Q: The target is a thioesterase from Sutterellaceae, possibly a single domain of it: MSESKVFEYPVRVQWEDTDAGGVVYHANYIKFMERARSEALRADGLNQRKLEAEQGIVILVAELSIKYKRAAQLEDLLTVKTRVEKLGRASVVLNQSVWRGDELLTDGRVKVAAVKKAELKPVPLPAEIYDMFKAYVTEPES

The starting minibinder is: GSSSSYRERTIILEIRLDDDGTFIIRAELRQNKDTGELEFTARREDDDDDDDDDDVAFSDKILAYALEVALKKFDKSQ

Predicted complex (target, then binder):
Amino acid sequence: MSESKVFEYPVRVQWEDTDAGGVVYHANYIKFMERARSEALRADGLNQRKLEAEQGIVILVAELSIKYKRAAQLEDLLTVKTRVEKLGRASVVLNQSVWRGDELLTDGRVKVAAVKKAELKPVPLPAEIYDMFKAYVTEPES
Amino acid sequence: GSSSSYRERTIILEIRLDDDGTFIIRAELRQNKDTGELEFTARREDDDDDDDDDDVAFSDKILAYALEVALKKFDKSQ
């Protein structure tokens, strides 16, 4: 019964995230999830600008599924929780969920891939990125 | 029960991203009529191959745009 590690990223909802009534635009949850992925990489010491400059590789989304259950509002403190569902050699499937306290607001499944920027072609995940995601998958052997 | 997906409202879009028609996002926006909950999905239209070989990947900005387009059509269709 191993469990994957969860990365948590806080977001305070600001006016810029909302419509005139203070309700977060649906599309902005995609941005919150992207920031959470970027911050997970940064927490492990990975610099996406350096990755691009040195290896020509960027991390992009191959597939996205989002279920919107309840809306977030101005001043809400949200937590984006990121967990690895499946780790492959060239892609990783993440579960990314957005919470207000114990209330689930939005639930997402995001497949990301390493891509050679110049050709927009998938490549194997760089070792440091693969190893970072592997640390989020609990090994059954010990 | 005998109910199925007729309790959902669905909009399906194909969004062309390119000069040559090579990259098409298939986006679906589905709404459960009982709860009002929305589900958005997006992927490459013709990706039936191995996941790692020919995957086309998109920026989160492009996917956010696709969702905005889907929502606008959703509002018009009632």
């Amino acid at each position: 019964m191993s469990e994957s590690k969860v990365f948590e990223y806080p977001v305070r909802v600001q006016w810029e995230d909302t419509d005139a009534g203070g309700v977060v635009y649906h599309a902005n949850y995609i941005k919150f999830m992207e920031r959470a992925r970027s911050e997970a990489l940064r927490a492990d010491g990975l610099n996406q600008r350096k990755l691009e400059a040195e290896q020509g590789i960027v991390i992009l989304v191959a597939e996205l599924s989002i279920k919107y259950k309840r809306a977030a509002q101005l001043e809400d403190l949200l937590t984006v929780k990121t967990r690895v569902e499946k780790l492959g050699r060239a892609s990783v499937v993440l579960n990314q969920s957005v919470w207000r306290g114990d209330e689930l607001l939005t639930d997402g499944r995001v497949k990301v891939a390493a891509v050679k920027k110049a050709e927009l072609k998938p490549v194997p995940l760089p070792a440091e990125i693969y190893d970072m995601f592997k640390a989020y998958v609990t090994e059954p052997e010990s | 029960g005998s109910s199925s997906s007729y309790r959902e409202r669905t909009i399906i879009l194909e969004i062309r991203l390119d000069d040559d028609g090579t990259f098409i996002i298939r986006a679906e926006l589905r709404q459960n009529k009982d709860t009002g909950e929305l589900e958005f999905t997006a992927r490459r239209e013709d990706d039936d191959d191995d996941d790692d070989d020919d995957d086309v990947a998109f920026s989160d900005k492009i996917l956010a745009y696709a969702l905005e387009v889907a929502l606008k059509k959703f509002d018009k269709s009632q």

A: Every structure and every effect on binding discussed here is computed, not measured.

Q: What does E37Q+L38G+D55G do to the binder?

A: The design ranks far lower. In the parent sequence, E37 rests against target K69, L38 touches target H26 and Y68 and shares a backbone hydrogen bond with Y68, and D55 forms a salt bridge with target K111. After the swaps, no reliable binding arrangement emerges. Glycine removes side chains and tends to loosen a strand, but no single swap can be blamed.

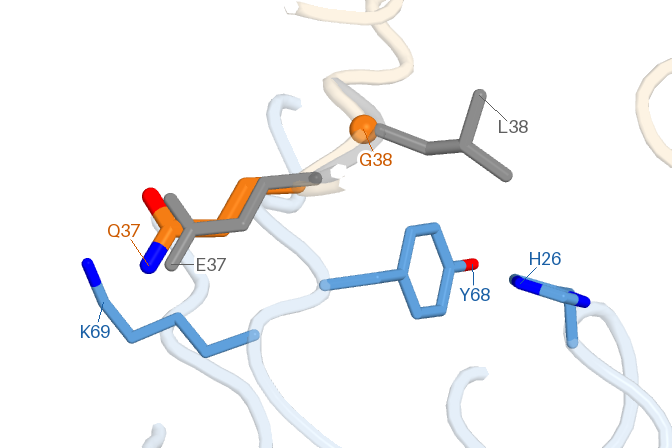
Binder swaps L38G and E37Q near target H26, Y68 and K69, with old side chains gray, new ones orange and target residues blue. These views use one predicted model apiece and draw its polar contacts as dashes; the text counts only contacts that most of the models share.

Q: And E39D+E68L+L71T?

A: This also ranks far lower, with the binder's placement uncertain. Originally, strand residue E39 lies along target K67, while helix residues E68 and L71 meet target A27 and H26. Aspartate suits strands poorly and threonine suits helices poorly, so either element may be weakened.

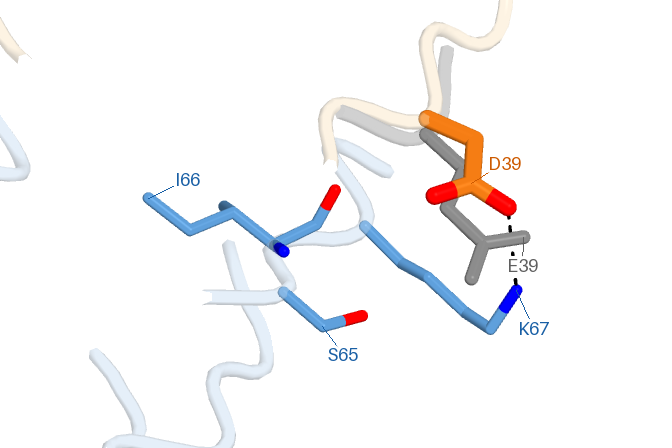
Binder swap E39D beside target S65, I66 and K67.

Q: What about D55N alone?

A: The ranking holds about level. The binder's loop loses its salt bridge to target K111, and the neutral asparagine only grazes target P122. That charge pair appears dispensable, suggesting that losing it is not enough to explain the first design's drop.

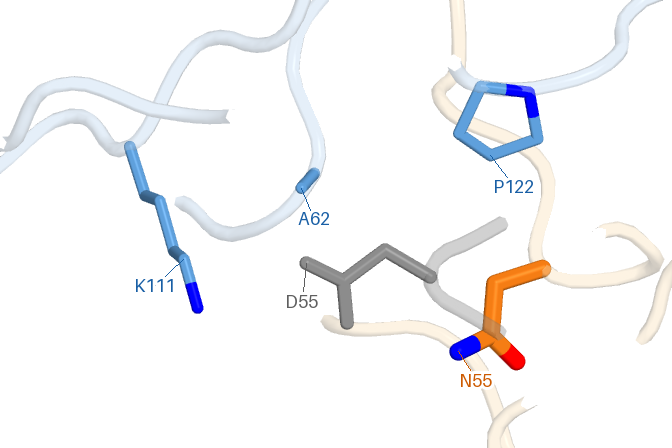
Binder swap D55N with target A62, K111 and P122.

Q: How does E8Y fare?

A: It ranks about the same. Position 8, on the binder's first strand, makes no lasting target contact as glutamate or tyrosine, so the ring has nothing on the target to engage.

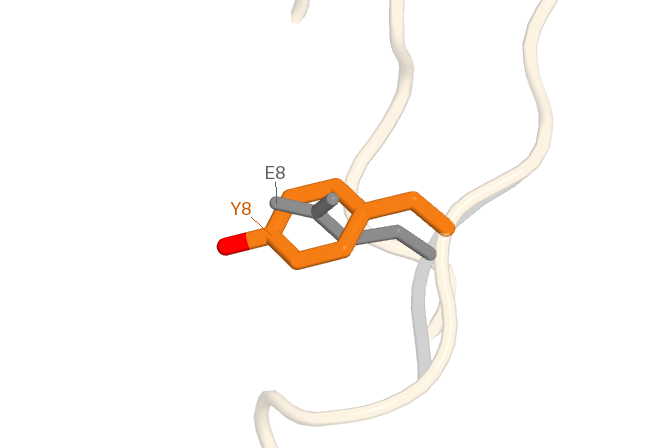
Binder swap E8Y, with no target residue close enough to draw.

Q: What happens with A57F?

A: There is no real change in rank. In the binder's loop, alanine touches target L60, while phenylalanine also reaches target A62, A113, V115 and P122. Binder F58 gains contact with target A62 too. A ring suits this nonpolar patch, and the contacts leave the lack of gain unexplained. The parent sequence stays.

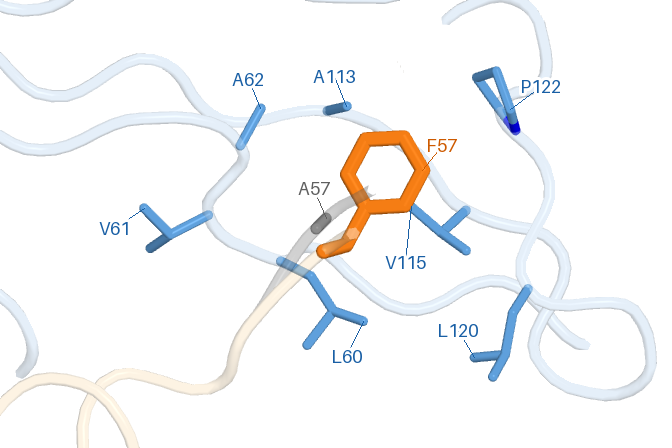
Binder swap A57F among target L60, A62, A113, V115 and P122.

Q: And L38R+A57P+F58L?

A: That design ranks lower, although its contacts largely persist. Binder R38 still meets target H26 and Y68 and keeps the backbone bond, P57 adds target V115 to L60, and L58 retains the backbone bond to target V61. Burying part of an arginine or stiffening the loop with proline could be costly, but the contacts show no clear cause.

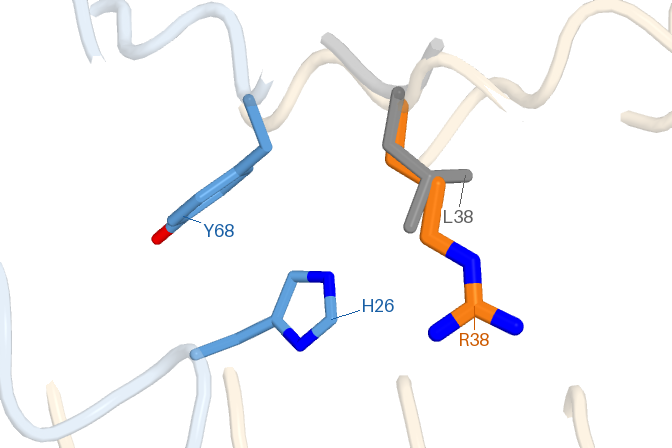
Binder swap L38R beside target H26 and Y68.

Q: What does D51Q do?

A: It leaves the rank essentially unchanged. Neither side chain at this binder loop position holds a steady target contact, so the charge seems unimportant. Elsewhere, binder R43 comes against target E63, without evident benefit.

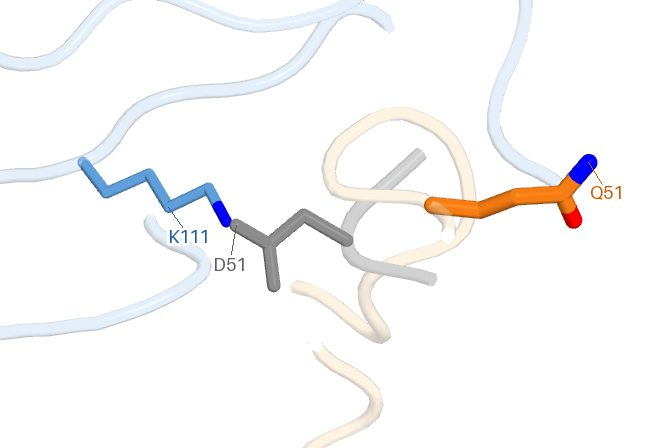
Binder swap D51Q near target K111.

Q: How about L63I?

A: The design ranks alongside the parent sequence. Leucine and isoleucine both nestle from the binder's helix against target V61 and L64, and binder R43 again meets target E63. This nonpolar spot seems to accept either shape.

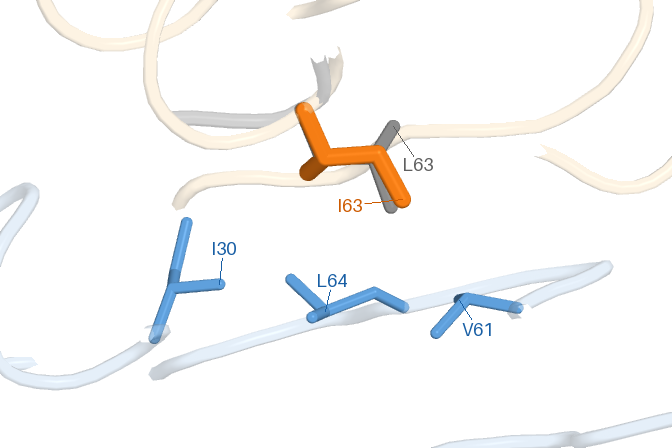
Binder swap L63I with target I30, V61 and L64.

Q: What comes of A57W?

A: It ranks lower. Where the binder's alanine touches target L60, tryptophan extends to target A62, A113, V115 and P122, just as phenylalanine does. Since phenylalanine is tolerated, the larger ring may crowd the patch or strain the loop. Touching more of the target does not guarantee stronger predicted binding.

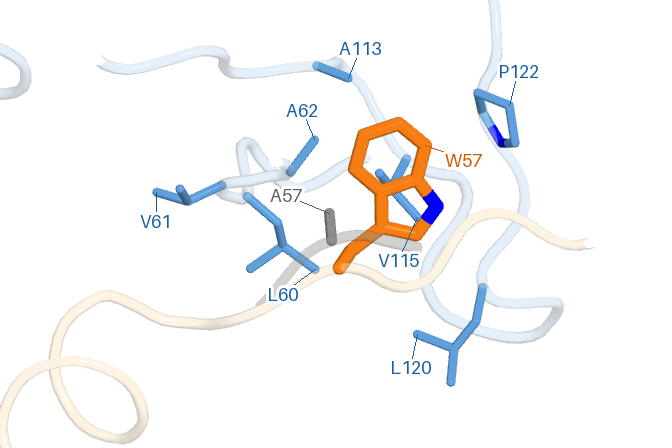
Binder swap A57W among target L60, A62, A113, V115 and P122.

Q: And L38I+D52K+L67W?

A: The result ranks far lower, and no dependable complex is predicted. In the parent sequence, L67 fits among target H26, A27, I30 and Y68, with binder L38 sharing H26 and Y68; loop residue D52 has no consistent partner. Tryptophan may overfill that shared space, though the other swaps could contribute.

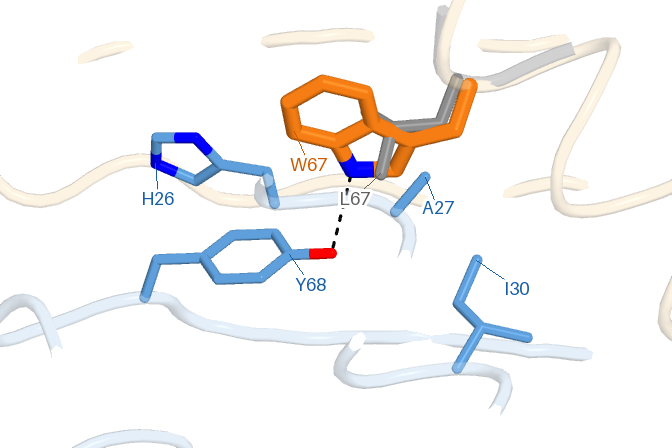
Binder swap L67W with target H26, A27, I30 and Y68.

Q: What about L38K+E39K+L71F?

A: These swaps rank lower together. Binder K38 keeps the backbone bond to target Y68 but loses leucine's side-chain contacts with H26 and Y68. Binder K39 still lies along target K67, now placing positive beside positive, and F71 touches target Y68 as well as H26. Lost nonpolar contact and a poorer charge match may outweigh the ring's extra reach.

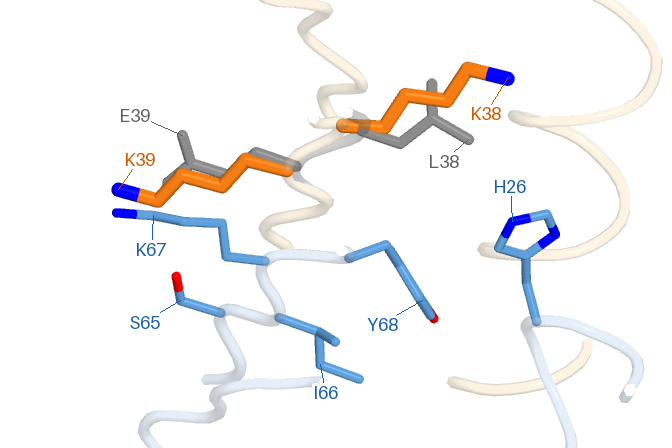
Binder swaps L38K and E39K near target H26, K67 and Y68.

Q: Does D53S change anything?

A: The rank hardly moves. Both aspartate and serine merely brush target P122, so this binder loop position appears peripheral.

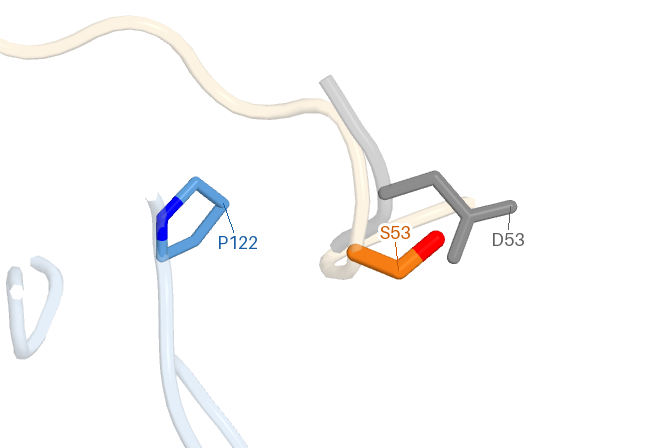
Binder swap D53S near target P122.

Q: How does F40P+T41V+A42K fare?

A: It ranks far lower, with no trustworthy placement on the target. In the parent sequence, F40 and A42 form backbone hydrogen bonds with target I66 and L64, pairing strand with strand. The F40 ring also touches target L64, and T41 meets target S65. Proline lacks the backbone NH used in such pairing, making it a likely but unconfirmed culprit.

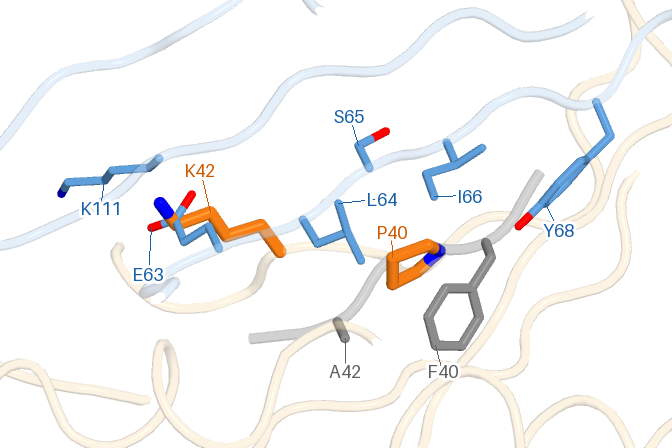
Binder swaps F40P and A42K, laid onto the earlier design's pose, beside target L64, S65 and I66.

Q: What does F58V do?

A: This design ranks higher and becomes the parent sequence. The binder's loop keeps its backbone bond to target V61. Elsewhere, binder F40 gains contact with target I30 and R43 with target E63, while E37 leaves target K69. Valine favors an extended backbone and may steady the bonded segment, though the contacts do not establish that.

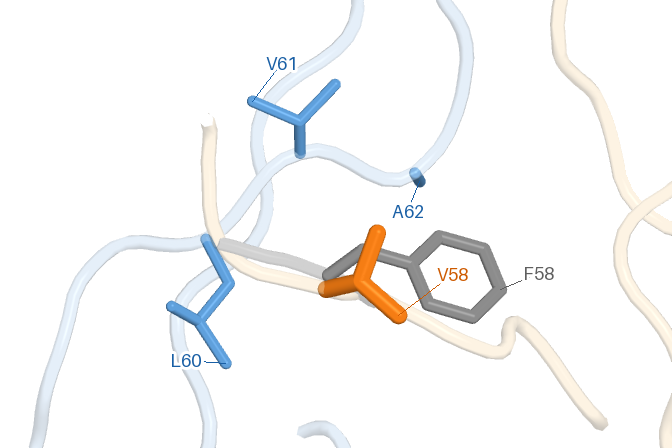
Binder swap F58V beside target L60, V61 and A62.

Q: From there, what about E39D+V58I+A64K?

A: It ranks far lower. Binder D39 adds a salt bridge to its contact with target K67, I58 keeps its backbone bond and reaches target A62, and helix residue K64 touches target A27 besides I30. Binder E37 regains target K69. However, binder F40 and D60 lose target I30, A57 loses target A62, and D60 sits near the like charge of target E34. Lysine may pry the helix away where alanine fits, but E39D also appears in an earlier large drop, so the cause stays open.

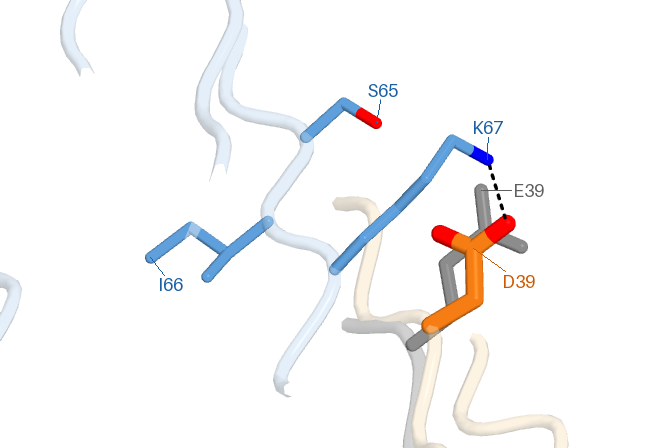
Binder swap E39D with target S65, I66 and K67.

Q: And E39M+A42S+D52R?

A: The design ranks lower. Binder M39 only skims target S65, I66 and K67, where glutamate sits against K67, while S42 preserves the backbone bond to target L64. In the current parent sequence, D52 hydrogen-bonds to target S91 and forms a salt bridge with K111; arginine keeps neither. Removing acids near the target's lysines plausibly contributes.

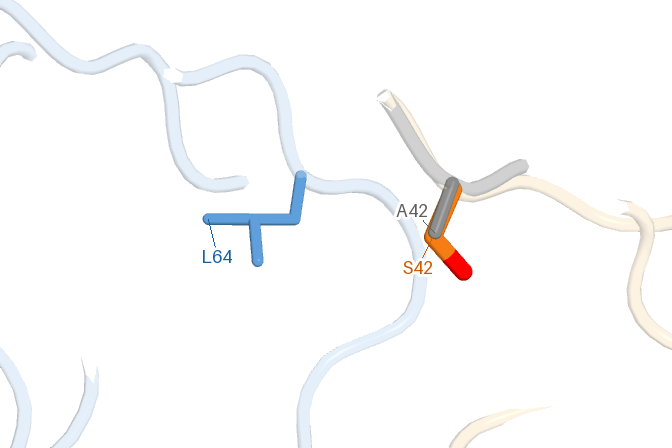
Binder swap A42S beside target L64.

Q: What happens with V56L+A57F+K72R?

A: The combination ranks higher and is carried forward. Binder F57 extends alanine's contacts with target L60 and A62 to A113, V115 and P122. Binder L56, like the valine before it, only brushes target V61 and A62, and helix position 72 has no steady contact either way. Binder E37 regains target K69, while F40 loses side-chain contact with target I30 and L64. Covering the nonpolar patch may help, but A57F alone makes no difference earlier, so any benefit may depend on V58 or the accompanying swaps.

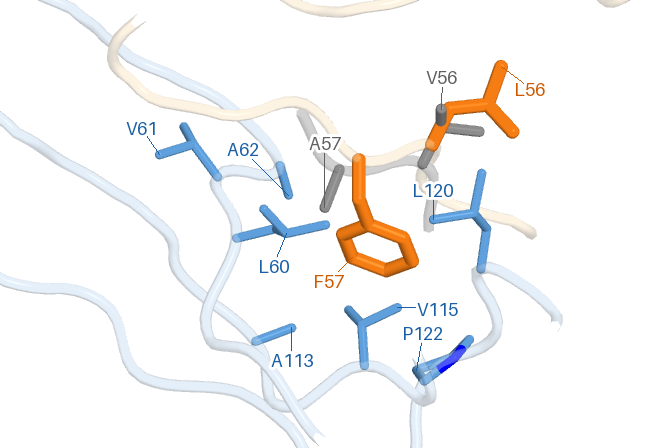
Binder swaps A57F and V56L near target L60, V61, A62, A113, V115 and P122.

Q: Which design is best overall?

A: The one carrying V56L+A57F+F58V+K72R, which ranks far higher than the start and has a confidently predicted interface: GSSSSYRERTIILEIRLDDDGTFIIRAELRQNKDTGELEFTARREDDDDDDDDDDLFVSDKILAYALEVALRKFDKSQ

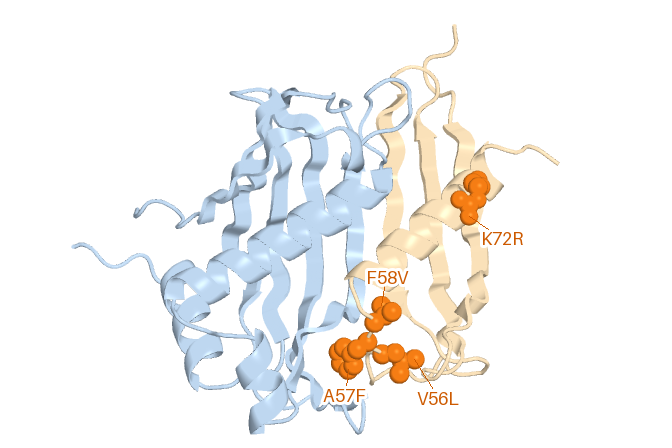
The whole final complex, with the target pale blue, the binder pale orange and side chains that differ from the start as orange spheres.

Q: What does this target want from a binder?

A: The predictions favor a strand paired with its own, with binder positions 38, 40 and 42 bonding to the backbones of target Y68, I66 and L64, and position 58 to V61. They favor leucine at 38, valine over phenylalanine at 58, and phenylalanine at 57 when accompanied by L56, V58 and R72.

On the binder's helix, leucine or isoleucine at 63, a small A64, and L67 and L71 cover the surface around target H26, I30, V61 and L64, although only 63 is varied alone. Binder E37, E39 and D60 complement target K69, K67 and R37, while the charges at binder 51, 53 and 55 seem individually dispensable in the starting design.

The predictions disfavor tryptophan at binder 57. More tentatively, since these swaps come in groups, they argue against glycine or proline in the pairing strand, replacing L38 or E39, and extra bulk at 64 or 67.